# A nanobody against the helices and loops of a DUF5615 protein

The surface covered by this nanobody lay on a DUF5615 domain-containing protein from Cyanophyceae. It joined a helix bearing both hydrophobic and charged side chains to neighbouring loops with exposed polar groups. All structures and effects on binding described here were computed rather than measured, and may be mistaken.

Target sequence: MKLRFLIDEDCPLSLETLLKDKGHDVIHVKTSGHSGTKDPEIFIFAQKEQRIIISRDLGWSNIKNYPPNTHCGLIILRFPFEAISIEIRQALERFIDQVNLSEIIGATVIVDQNKFRIRKR

Starting nanobody: EVQLLESGGGEVQPGGSLRLSCAASGFTFDGPPMSWYRQAPGKQREWVSHILFQGLSNYAESVKGRFTISRDNAKNTLYLQMSSLRAEDTAVYYCARLDFEGNEPKIVWGQGTLVTVKP

This is the structural model for those sequences.
Amino acid sequence: MKLRFLIDEDCPLSLETLLKDKGHDVIHVKTSGHSGTKDPEIFIFAQKEQRIIISRDLGWSNIKNYPPNTHCGLIILRFPFEAISIEIRQALERFIDQVNLSEIIGATVIVDQNKFRIRKR
Amino acid sequence: EVQLLESGGGEVQPGGSLRLSCAASGFTFDGPPMSWYRQAPGKQREWVSHILFQGLSNYAESVKGRFTISRDNAKNTLYLQMSSLRAEDTAVYYCARLDFEGNEPKIVWGQGTLVTVKP
Repeated sequence: MKLRFLIDEDCPLSLETLLKDKGHDVIHVKTSGHSGTKDPEIFIFAQKEQRIIISRDLGWSNIKNYPPNTHCGLIILRFPFEAISIEIRQALERFIDQVNLSEIIGATVIVDQNKFRIRKR
Repeated sequence: EVQLLESGGGEVQPGGSLRLSCAASGFTFDGPPMSWYRQAPGKQREWVSHILFQGLSNYAESVKGRFTISRDNAKNTLYLQMSSLRAEDTAVYYCARLDFEGNEPKIVWGQGTLVTVKP
């Protein structure tokens, strides 16, 4: 199954390569010419492009503002500041390899160092 | 400005079928998924299904294999084909879509259409 992703500016650039190597359509905010803003411009753009947002900004996890099943999907990478980019990449890779990809669509997903949680309600 | 209007509800026997429609207007951009929700008497509103602009769809486990969501993007109309209906499917069905009020995301709800499955 091929998904479409938008990787927020606060994420490692290597996540773009990771997801592209797994066969997905991926853009990163830094490499697509849009640095700076997260809401609502990035969100509207992602919905127009039918892209799942990947971000480190916990603001996306507020289900009152971003209810599950009303958007194309949100993956929040929740890591402490001392986490290095390879740890984040490996956690995202494990998540992508373990999940049924259709479960990401419309979901609010939190990925941290040891586990992930998927909220569809 | 933004309006969602459901129709097609009614009474049906168990095992029967209904097709719900939702006419949408007034949106300032395309793209967000459109969804069906339902609320049975005395229960919380629950998600039923959604469909993305490009047609990819997902379903709640309780309706998978029995309900089919579709959309006509040219007419801005959302559909829910319900089959093999059961008593637990009795509910008011709502369509919903995300929109923005200024910089704040907000869910736009329709008024609902009642589906009653009677023995």

Residues were numbered sequentially along each chain, without an antibody numbering scheme. At the outset, the binder's CDR3 loop lay against the target's helix at F43 and I44, CDR1 reached from that helix to the target's T70 and H71, and CDR2 met the target's Q50, N69 and I105. Each round mutated the best design so far, and only mutations that improved its ranking were carried forward.

## The N69 loop and the neighbouring helix

In round 1, the CDR2 mutation H50S ranked far better than the starting design. The histidine had rested against the target's N69, and serine kept that contact while adding a hydrogen bond to the N69 backbone. A small hydroxyl side chain probably fitted this loop more easily than a bulky ring. Elsewhere, the binder's P32, L52 and F53 gained contacts with the target's K48, N69 and R4, while its F29, Q54 and L56 lost theirs with I44, Q50 and I105. H50S was kept.

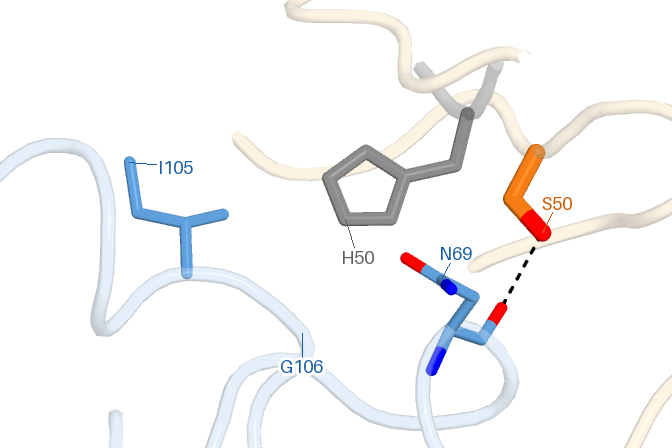
H50S beside the target's N69, I105 and G106, with the old side chain in gray, the new one in orange and target residues in blue. These views use one predicted model apiece and draw its polar contacts as dashes; the text goes by what most predictions agree on, which may be fewer bonds.

Round 2 combined F29D in CDR1 with N103L in CDR3 and ranked better. F29 had no stable partner, whereas aspartate lay against the target's K48, a plausible match of charges. Leucine exchanged the asparagine's contact with the target's P40 for E41 and the hydrophobic I44. The binder shifted, losing the S50 hydrogen bond, but its N58 now bonded to the target's backbone at S102 and I105, and its L56 reached M1. Both mutations were carried forward, though neither could be credited alone.

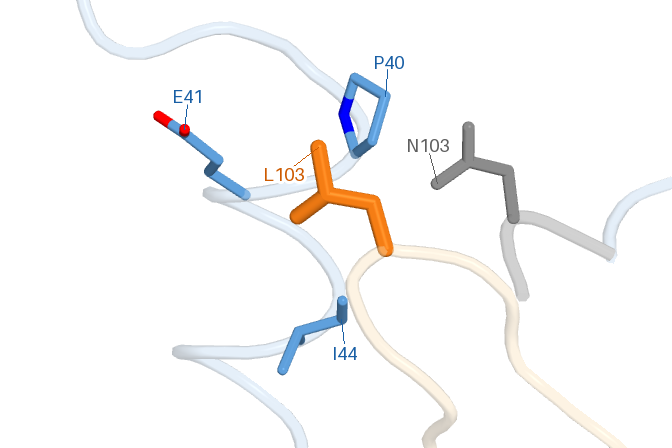
N103L near the target's P40, E41 and I44, with the old binder overlaid on the new pose.

Q54G in CDR2 and F100L in CDR3, paired in round 3, ranked far worse. Q54 had only grazed the target's R4 and Q50, but the F100 ring had covered I44, Q47 and K48 on the target's helix. The variant could not be placed reliably. Leucine may have covered too little of the helix, or glycine may have loosened CDR2; the two effects could not be separated.

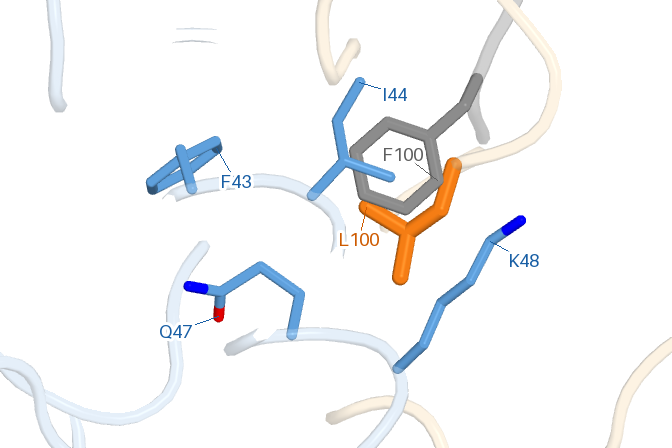
F100L overlaid on the earlier pose, beside the target's F43, I44, Q47 and K48.

## CDR1 opposite the target's Q47 and K48

Round 4 introduced G31T, which ranked far worse. The glycine had lightly touched the target's Q47, K48, Q50 and C72, while threonine found no lasting contact. The binder moved, parting its D29 from the target's K48 and its P33 from H71 and C72. A branched side chain may have lacked room there.

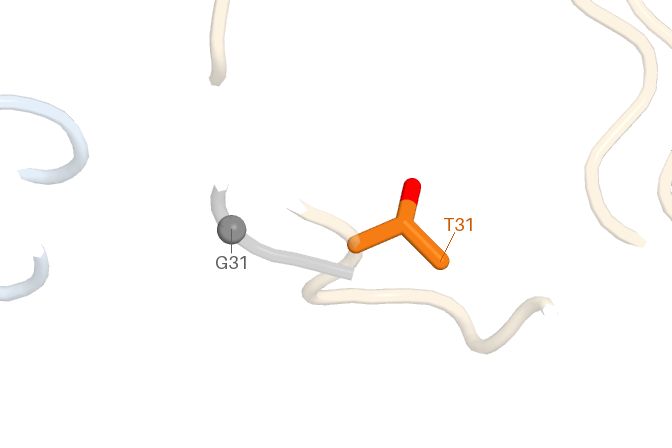
G31T with the old binder overlaid on the new pose and no target residue near enough to draw.

With G31Q in round 5, the design also ranked far worse. Glutamine likewise replaced the glycine's light contacts with nothing stable, and the same D29 and P33 contacts disappeared. Since glutamine is unbranched near the backbone, the likelier explanation was a need for glycine's small size or backbone freedom.

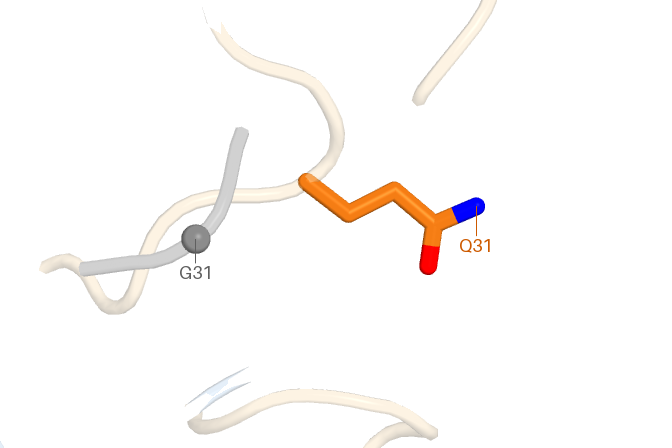
G31Q with the old binder overlaid on the new pose, out of drawing range of the target.

P32N, in round 6, ranked far worse. Asparagine made fuller contact with the target's Q47 than proline had, but the binder shifted, and its D29, L56 and N58 lost their links to the target's K48, M1 and S102. Proline's rigid ring may have mattered more for shaping CDR1 than for touching the target.

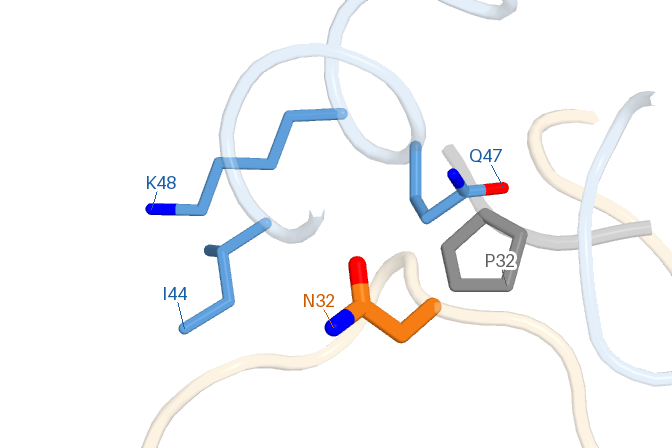
P32N beside the target's I44, Q47 and K48.

## The CDR2 and CDR3 flanks

Round 7 made the CDR2 mutation Y59H and ranked worse. The tyrosine's backbone had formed a hydrogen bond with the target's K120, whereas histidine held no consistent contact. In the shifted complex, the binder also lost contacts at the target's K48, C72 and M1. Because the original bond came from the backbone, the side chain probably acted indirectly by positioning this stretch.

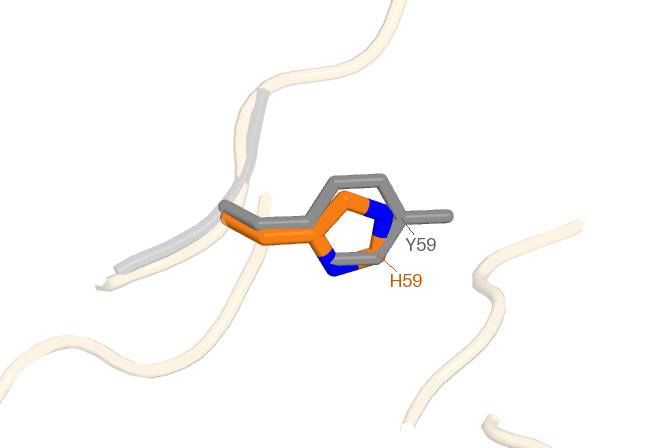
Y59H with the old binder overlaid on the new pose and no target residue close enough to show.

In round 8, L103M in CDR3 ranked far worse. Leucine had lain against the target's E41 and I44, but methionine went to K38 and P40. The binder moved, breaking the salt bridge from its K64 to the target's E103 and the bond from its N58 to S102. Both side chains are hydrophobic, so leucine's compact, branched shape seemed to be what suited the helix.

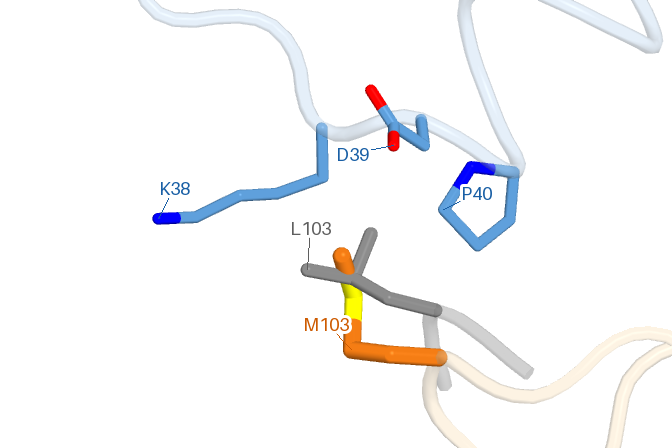
L103M near the target's K38, D39 and P40, with the old binder overlaid on the new pose.

## CDR2 along the target's exposed backbone

The N58D variant of round 9 ranked far worse. Asparagine had bonded to the target's backbone at S102 and I105, while aspartate merely brushed K120, and the binder's K64 salt bridge was lost. The two side chains are nearly identical in shape, but only the amide can donate hydrogen bonds to backbone carbonyls. Losing that ability was the likely cost.

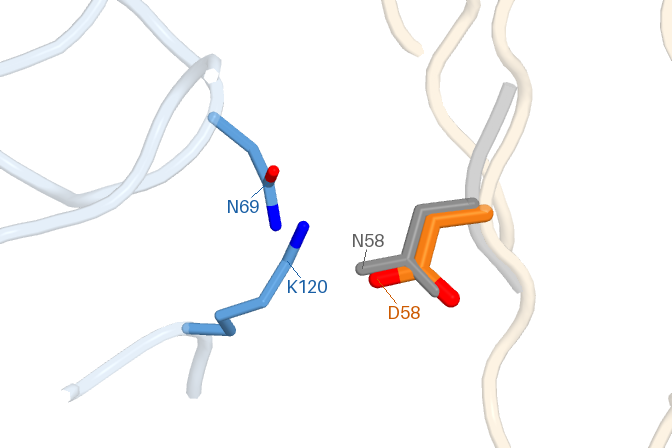
N58D near the target's N69 and K120, with the old binder overlaid on the new pose.

Round 10 tried N58H, and it too ranked far worse. Histidine retained the bond to the target's S102, rested on E103 and I105, and bonded to K120, but lacked the bond to the I105 backbone. The ring may have been unable to reproduce the amide's geometry, although these contacts did not fully explain so large a drop.

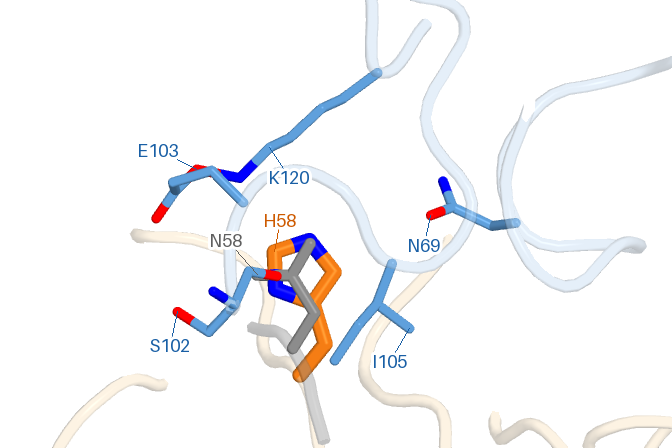
N58H among the target's N69, S102, E103, I105 and K120.

S50D ranked far worse in round 11. Serine by then made only light contact with the target's N69, and with aspartate no dependable arrangement of the complex emerged. Burying a negative charge against this loop was probably costly. Together with round 1, this suggested a site for a small, neutral side chain.

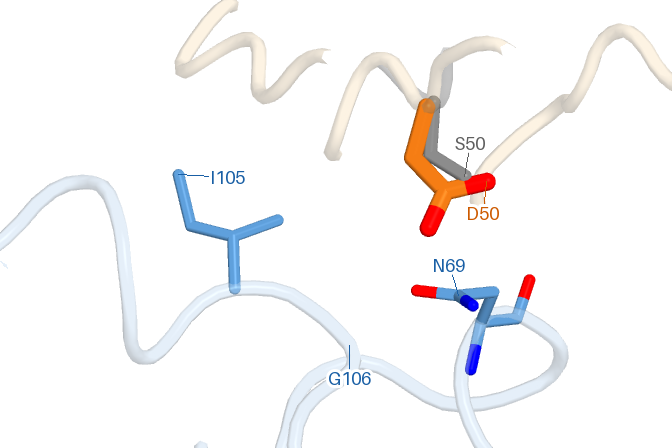
S50D overlaid on the earlier pose, beside the target's N69, I105 and G106.

In round 12, S57V produced a design that ranked far worse. Serine had skimmed the target's S102 and I105; valine had no stable contact, and the binder docked differently. Its branching might have disturbed the neighbouring N58, but the faint original contacts left the cause uncertain.

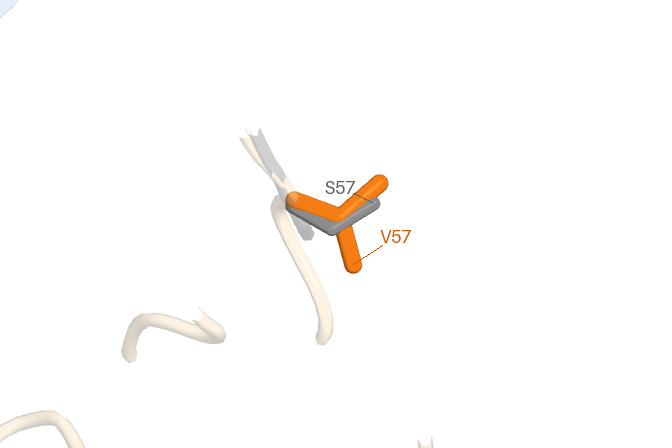
S57V with the old binder overlaid on the new pose and no target residue within drawing range.

## Binder loops around the target's I44, Q50 and C72

The CDR3 mutation G102L, in round 13, ranked far worse. Glycine had just reached the target's I44, yet leucine made no lasting contact with that hydrophobic neighbour or any other target residue. The binder shifted, and its D29, P33 and N58 lost the target's K48, C72 and S102. Glycine may have allowed a turn that leucine resisted.

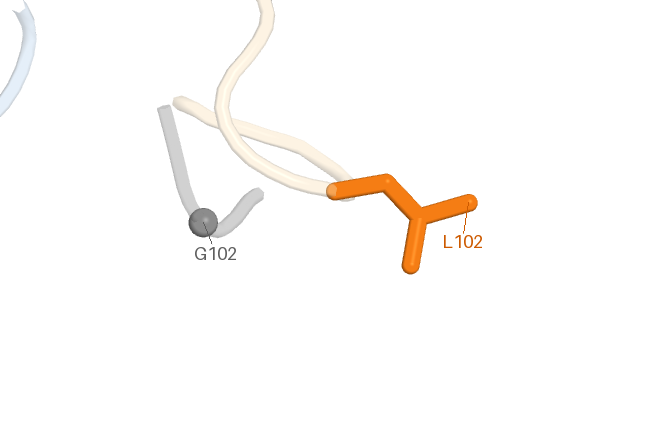
G102L with the old binder overlaid on the new pose and no target residue near enough to draw.

Round 14 brought G31L in CDR1, which ranked worse. Leucine gave up the glycine's light contacts around the target's Q47 and K48, and the binder's D29 again left K48. The setback was smaller than with threonine or glutamine, but a hydrophobic side chain apparently could not stand in for glycine either.

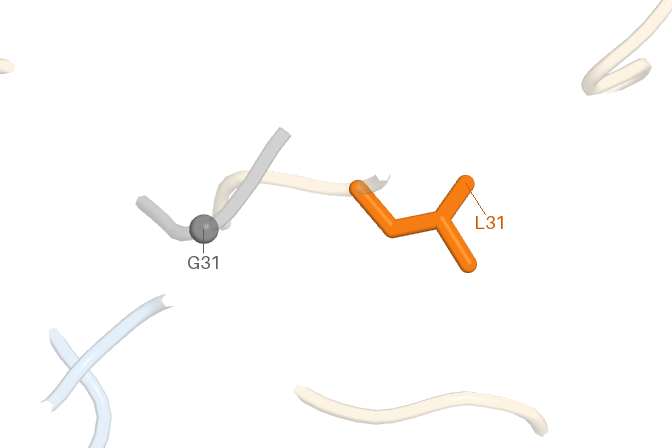
G31L with the old binder overlaid on the new pose, too far from the target for its residues to appear.

G31Y and Q54T together ranked far worse in round 15. Threonine made fuller contact with the target's Q50 than glutamine had, but tyrosine found no partner, and the binder's D29 and P33 lost K48, H71 and C72 on the target. The resemblance to the other position 31 variants pointed to tyrosine, without isolating it.

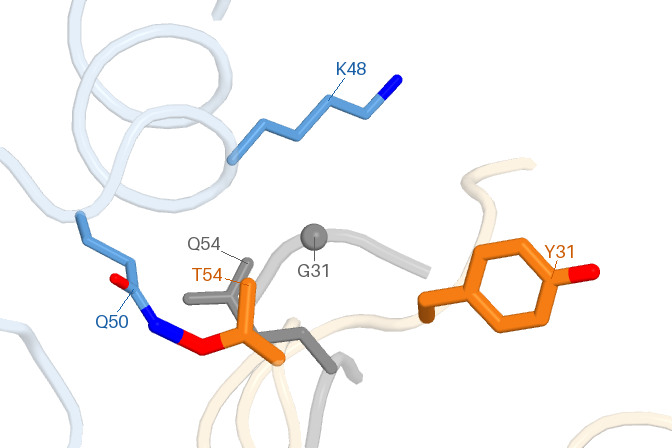
G31Y and Q54T with the target's K48 and Q50, the old binder overlaid on the new pose.

In round 16, P33N ranked far worse. The CDR1 proline had spanned the target's T70, H71 and C72, whereas asparagine kept only T70. The binder shifted and lost contacts at the target's K48, M1 and S102. Proline probably supplied both a compact nonpolar surface and a fixed backbone bend.

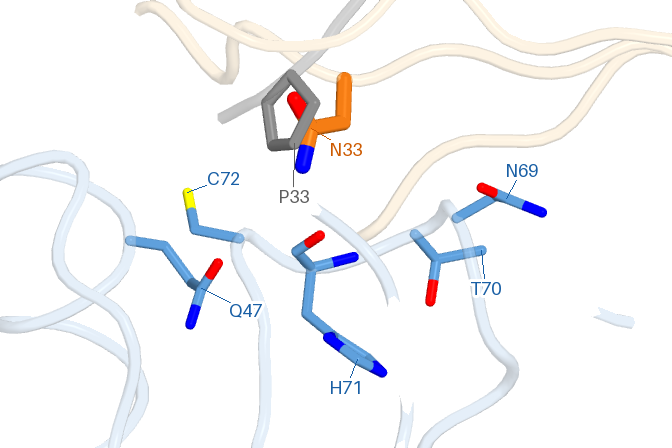
P33N beside the target's Q47, N69, T70, H71 and C72.

Round 17 made Q54S in CDR2, which ranked better and was kept. Where glutamine had only grazed the target's R4 and Q50, the serine's backbone formed a hydrogen bond with Q50, and the binder's L56 regained the target's I105. The shorter side chain may have let the loop settle closer.

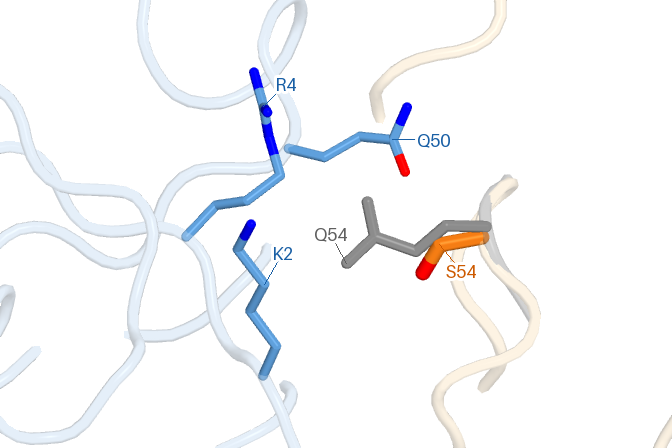
Q54S near the target's K2, R4 and Q50.

## The interface as a whole

The best design overall carried F29D, H50S, Q54S and N103L. It ranked far better than the start, and its interface was predicted with confidence.

Final nanobody: EVQLLESGGGEVQPGGSLRLSCAASGFTDDGPPMSWYRQAPGKQREWVSSILFSGLSNYAESVKGRFTISRDNAKNTLYLQMSSLRAEDTAVYYCARLDFEGLEPKIVWGQGTLVTVKP

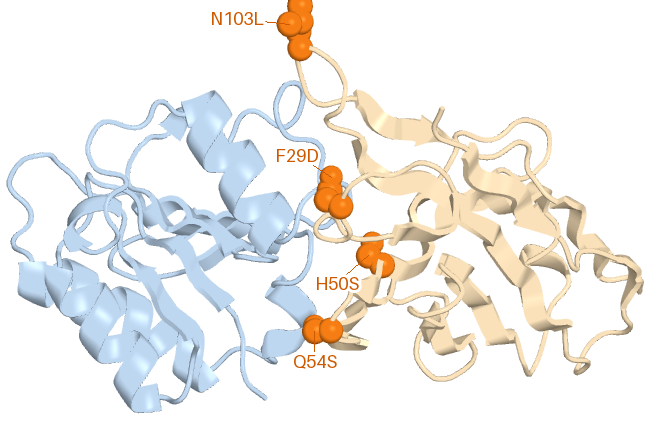
The final complex, with the target in pale blue, the binder in pale orange and the mutated side chains as orange spheres.

The predictions favored a binder that met the target's exposed backbone with compact, neutral, polar side chains. The binder's N58 amide bonded to the target's S102, E103 and I105, and neither an acid nor a histidine ring could replace it. Serine was preferred at binder positions 50, 54 and 57. The binder's Y59 backbone bonded to the target's K120, while its S35 bonded to N69, its W47 lay against N69 and K120, and its K64 paired with E103, although these last three were never varied.

Nonpolar packing carried much of the rest. The favored design placed P33 on the target's loop from T70 to C72, L52 and L56 on the target's I105, and L98 and the aromatic F100 on the target's helix, with D29 beside that helix's K48. Leucine was preferred to methionine at binder position 103, even though it was not among the final steady contacts.

The predictions disfavored bulk or negative charge at binder position 50, side chains in place of G31 or G102, and the replacements tried for P32, P33 and Y59. A new local contact did not make up for displacing the wider interface, and residues that scarcely touched the target often appeared to hold their neighbours in position.